The target was Integron, from Erythrobacteraceae.

Target sequence: MLASVWALALMAGPTTEAVPGNVPMVGRDGPEADACGGIGRVSGLYSPTGEAFLSVREEHDEYARETDRLPQGTLVWLCDAVEEWQGIVYASGEFQELGDCRVSSPVAVPEPYSGPCKSGWVLARNLQLVGG

Starting antibody Fv: VH: EVQLQESGPSLVKPSQTLSLTCSVTGDSVTSRYVSWIRKFPGNKLEYMGYITSNWLINYHPSLKSRISITRDTSKNQYYLQLNSVTTEDTATYYCARAHGLYWGQGTSVTVSS VL: DIVLTQSPATLSVTPGDSVSLSCRASQSVVNFLHWYQQKSHESPRLLIKYATTLLSGIPSRFSGSGSGTDFTLSINSVETEDFGMYFCQQRLHMPMTFGGGTKLEIK

All structures here were computer models, and effects on binding were predicted from them rather than measured.

## Mutant 1

We began with leucine in place of L:Tyr50, and predicted affinity stayed about the same. (H: and L: mark the antibody's sequentially numbered heavy and light chains; unprefixed residues are the target's.) The tyrosine had rested against Ile39 and Trp77, while leucine found no lasting partner, so that packing apparently mattered little at this stage. The starting design remained the current lead.

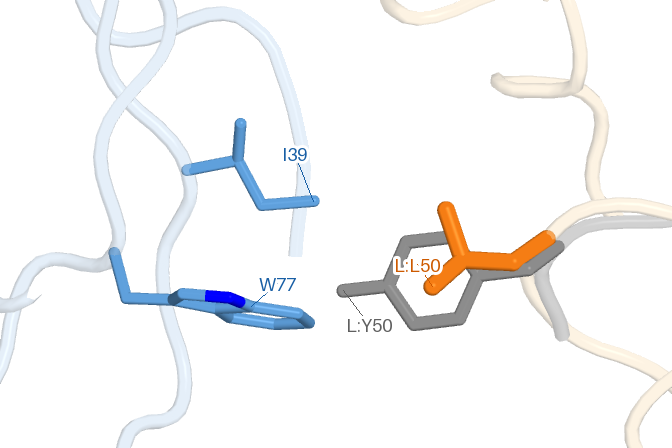
Leucine (new, orange) in place of L:Tyr50 (old, gray), with the target's Ile39 and Trp77 in blue. Here and below, any dashes link polar atoms that lie close in one sampled model; the text follows the consensus of the predictions, so the two can differ.

## Mutant 2

Next came phenylalanine in place of both H:Leu56 and H:Ala98, with tyrosine in place of L:Leu92, a combination predicted to impair binding. The original residues had touched Ala124, Ala33 (faintly) and Leu75, respectively. Three larger rings may have crowded the interface, but the mutant could not be placed reliably on the target, so the cause stayed open. It was dropped.

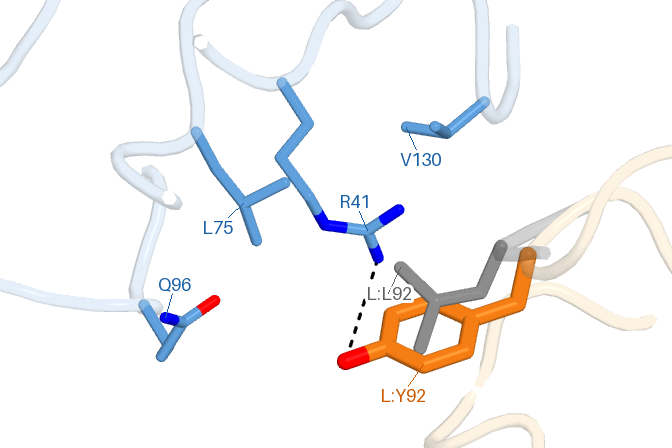
Tyrosine in place of L:Leu92, with Arg41, Leu75, Gln96 and Val130.

## Mutant 3

With tyrosine in place of H:Trp55 and tryptophan in place of L:Arg91, predicted affinity rose. Neither residue at H:55 held a steady contact. L:Trp91 gave up the arginine's hydrogen bonds to the backbone of Gly131 and Gly132, but still lay against both and also reached Ile39. Elsewhere, H:Asn58 gained a hydrogen bond to the Leu129 backbone. The new nonpolar contact may have helped, though neither mutation was tested alone. Both were carried forward.

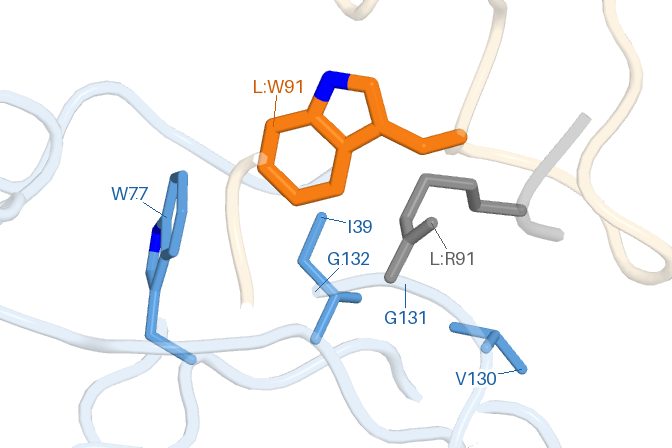
Tryptophan in place of L:Arg91, with Ile39, Gly131 and Gly132.

## Mutant 4

Then came glutamine in place of H:Tyr33, leucine in place of H:Thr52 and lysine in place of H:His99. The modelled interaction got much stronger.

The histidine had hydrogen-bonded to the Gly37 backbone. Lysine, longer and positively charged, formed a salt bridge with Asp34 and hydrogen bonds to the backbone of Cys36 and Gly132. Where threonine had only grazed Leu129, H:Leu52 settled against both Leu78 and Leu129, a natural hydrophobic match. H:Gln33 merely brushed Asp29 and Gly37, the tyrosine's former partner. The lysine and leucine looked like the main contributors, but that was an inference. All three joined the current lead.

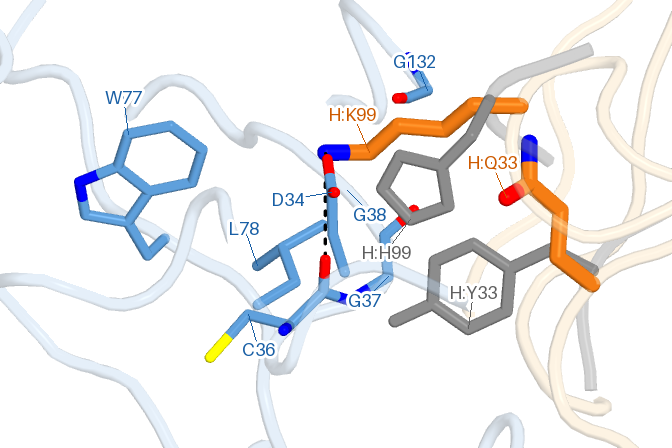
Lysine in place of H:His99 and glutamine in place of H:Tyr33, with Asp34, Cys36, Gly37 and Gly132.

## Mutant 5

Leucine in place of H:Lys99, together with alanine in place of H:Leu101, was computed to be unfavorable. H:Leu99 still touched Gly132, but the salt bridge and hydrogen bonds were gone. The short alanine, meanwhile, lost contact with Glu32 and Ala33. Either loss could have been responsible, and neither mutation was kept.

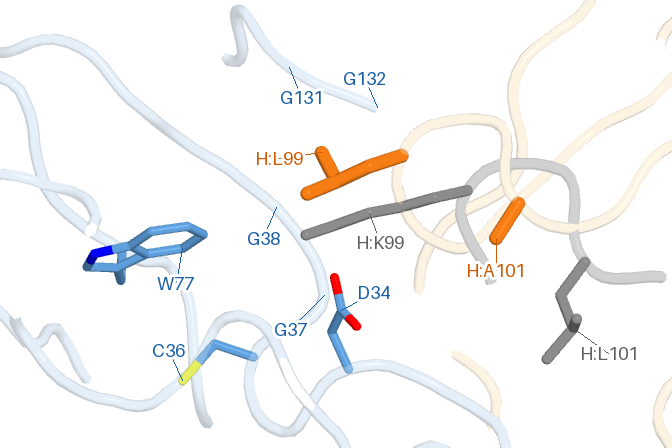
Leucine in place of H:Lys99 and alanine in place of H:Leu101, with Asp34, Cys36 and Gly132.

## Mutant 6

Predicted affinity fell with isoleucine in place of H:Leu56 and proline in place of H:Leu101. Isoleucine, which branches closer to the backbone, kept Gln86 and Ala124 but lost Leu78 and Leu127. Proline preserved the contacts with Glu32 and Ala33. Elsewhere, H:Leu52 left Leu129 and H:Lys99 lost its bond to Cys36, and these losses perhaps outweighed a new salt bridge between H:Arg32 and Asp80. The current lead stood.

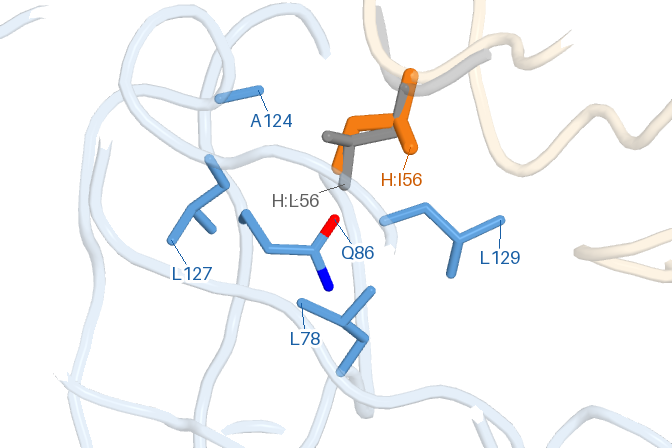
Isoleucine in place of H:Leu56, with Leu78, Gln86, Ala124 and Leu127.

## Mutant 7

A mutant with tyrosine in place of H:Gln33 and threonine in place of H:Lys99 was expected to be a weaker binder, and was set aside. Position H:33 made only glancing contact either way. Threonine, short and neutral, touched Gly132 but lost Asp34, Cys36 and Gly37. Suspicion again fell on the missing lysine, although it had not been changed alone.

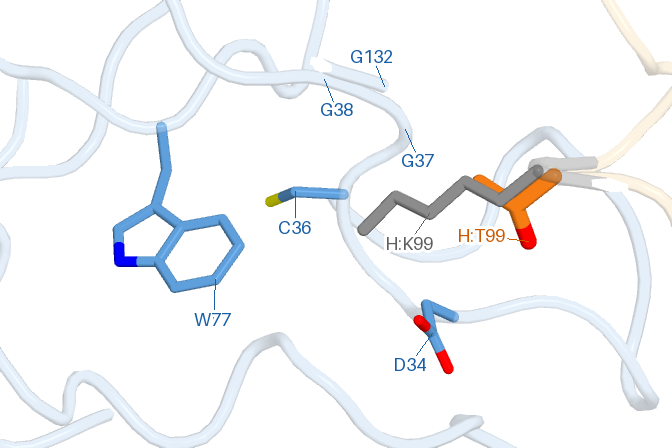
Threonine in place of H:Lys99, with Asp34, Cys36, Gly37 and Gly132.

## Mutant 8

Serine in place of H:Leu52 and glutamine in place of L:Met96 made the modelled interaction much weaker. The small, polar serine let go of Leu78 and Leu129, and nearby H:Tyr55 lost its contacts with Glu83 and Glu84. Glutamine exchanged the methionine's contact with Gly131 for a hydrogen bond to the Val130 backbone. That bond probably could not repay the lost hydrophobic packing, and the pair was discarded.

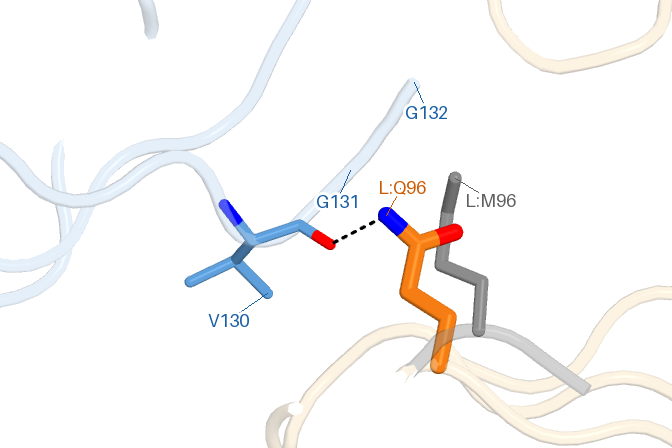
Glutamine in place of L:Met96, with Val130, Gly131 and Gly132.

## Mutant 9

Here we had tyrosine in place of H:Gln33, arginine in place of L:Trp91 and glutamine in place of L:Met96, which together were predicted to impair binding. Arginine retained Gly132 but not Ile39 or Gly131, and the other two newcomers only skimmed the end of the target chain. A looser fit there was a plausible cause. The current lead was unchanged.

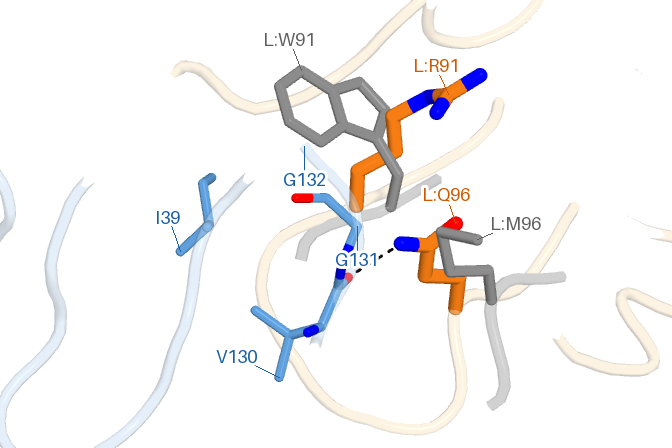
Arginine in place of L:Trp91 and glutamine in place of L:Met96, with Ile39, Val130, Gly131 and Gly132.

## Mutant 10

A single mutation, asparagine in place of L:Trp91, was computed to be favorable. Asparagine surrendered the ring's contacts with Ile39 and Gly131 but hydrogen-bonded to the Gly132 backbone. Across the interface, H:Ser31 and H:Tyr50 gained bonds to the backbone of Arg28 and Gly37, respectively. Arginine had also bonded to Gly132, so the advantage may have come from a compact residue letting the antibody settle differently. This mutant became the current lead.

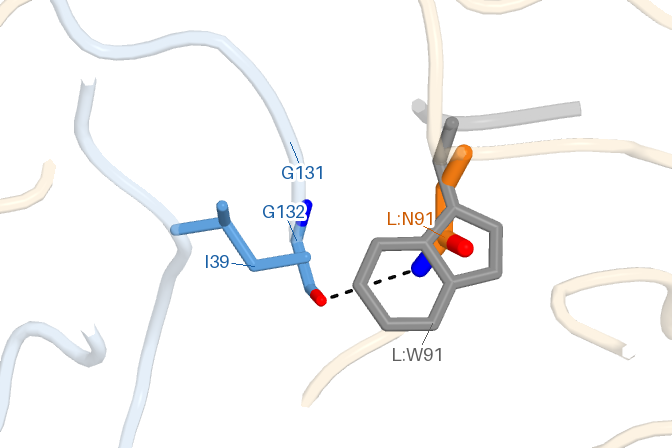
Asparagine in place of L:Trp91, with Ile39, Gly131 and Gly132.

## Mutant 11

What about arginine in place of H:Leu52? Predicted affinity fell. Arginine kept the contacts with Gly37, Leu78 and Leu129 and even added a hydrogen bond to the Leu78 backbone, so its own contacts did not explain the result. However, H:Leu56 lost touch with both target leucines, and burying a charge among them may have been costly. Leucine stayed.

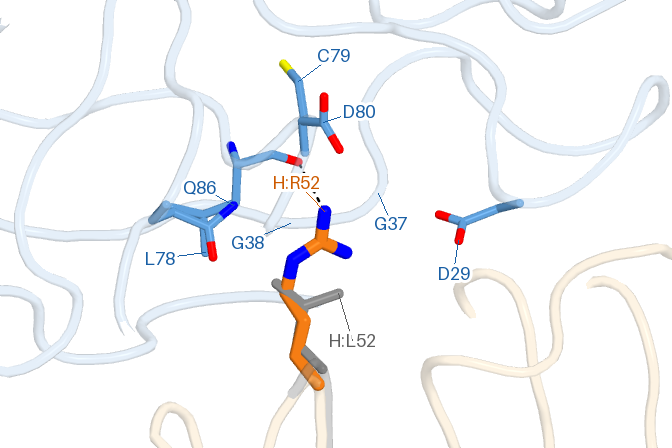
Arginine in place of H:Leu52, with Gly37 and Leu78.

## Mutant 12

Tryptophan in place of H:Leu101 was predicted to improve binding. Leucine had lain against Glu32 and Ala33, whereas the broad ring leaned on Asp34. Its neighbors took up the old partners: H:Arg97 formed a salt bridge with Glu32, H:Tyr102 bonded to the Glu32 backbone, and H:Ala98 met Ala33. This fuller engagement of the acidic loop seemed to outweigh the hydrogen bonds that H:Ser31 lost to Arg28 and Asp29. The tryptophan entered the current lead.

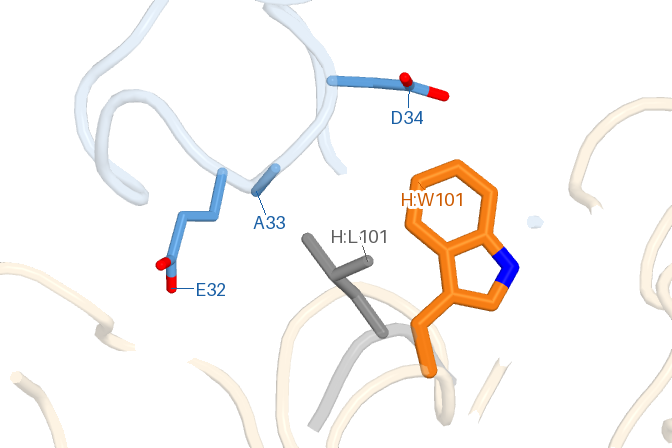
Tryptophan in place of H:Leu101, with Glu32, Ala33 and Asp34.

## Mutant 13

With lysine in place of H:Arg97 and methionine in place of L:Tyr50, predicted affinity fell sharply. Lysine preserved the charge, yet lost the salt bridge to Glu32. L:Tyr50, replaceable at the outset, had by now acquired a hydrogen bond to Asp34, whereas methionine only brushed Ser104. Loosening both holds on the acidic loop was the likely cause, and the mutant was rejected.

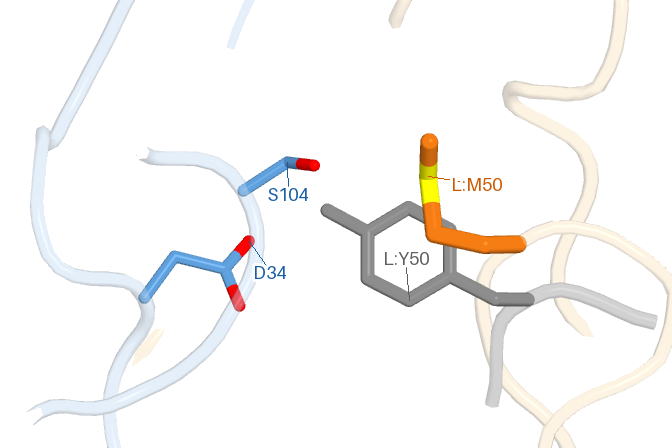
Methionine in place of L:Tyr50, with Asp34 and Ser104.

## Mutant 14

Arginine in place of L:Tyr50 and tyrosine in place of L:Met94 gave a mutant expected to be a far weaker binder. Despite its charge, arginine lay against Ser104 instead of pairing with Asp34. Methionine had nestled along Leu129, Val130 and Gly131, with a backbone-to-backbone hydrogen bond to Val130, but tyrosine hardly reached that strand. The whole antibody also shifted and H:Arg97 lost its salt bridge, making blame hard to divide. Neither mutation was retained.

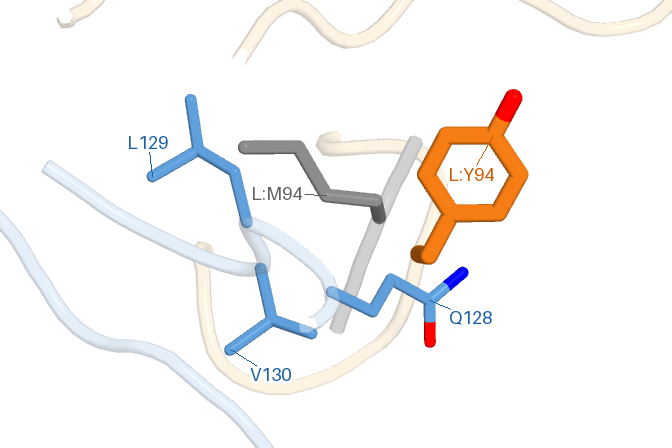
Tyrosine in place of L:Met94, with Gln128, Leu129 and Val130, and the old binder overlaid on the new pose.

## The resulting design

Mutant 12 was the best overall, expected to be a far stronger binder than the start. It carried H:Gln33, H:Leu52, H:Tyr55, H:Lys99, H:Trp101 and L:Asn91.

Final sequence: VH: EVQLQESGPSLVKPSQTLSLTCSVTGDSVTSRQVSWIRKFPGNKLEYMGYILSNYLINYHPSLKSRISITRDTSKNQYYLQLNSVTTEDTATYYCARAKGWYWGQGTSVTVSS VL: DIVLTQSPATLSVTPGDSVSLSCRASQSVVNFLHWYQQKSHESPRLLIKYATTLLSGIPSRFSGSGSGTDFTLSINSVETEDFGMYFCQQNLHMPMTFGGGTKLEIK

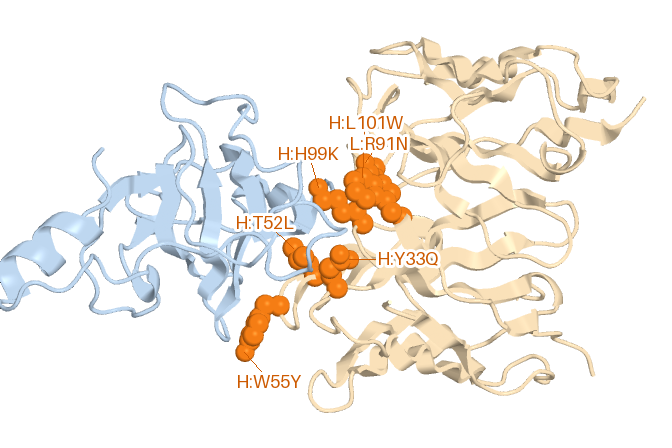
The final complex, with the target pale blue, the binder pale orange and side chains that differ from the start as orange spheres.

So what did this target want? At its acidic loop, the predictions favored long, positive side chains, H:Arg97 for Glu32 and H:Lys99 for Asp34, supported by the aromatic H:Trp101 and L:Tyr50. Over the hydrophobic patch of Leu78, Leu127 and Leu129, they favored leucines at H:52 and H:56. Along the end of the target chain, they favored the flexible L:Met94 and the compact, polar L:Asn91, each hydrogen-bonded backbone to backbone.

The choices to avoid, mostly inferred from combined mutations, were small polar or charged residues at H:52, neutral ones at H:99, a ring at L:94, and even the modest-looking swaps to isoleucine at H:56 or lysine at H:97.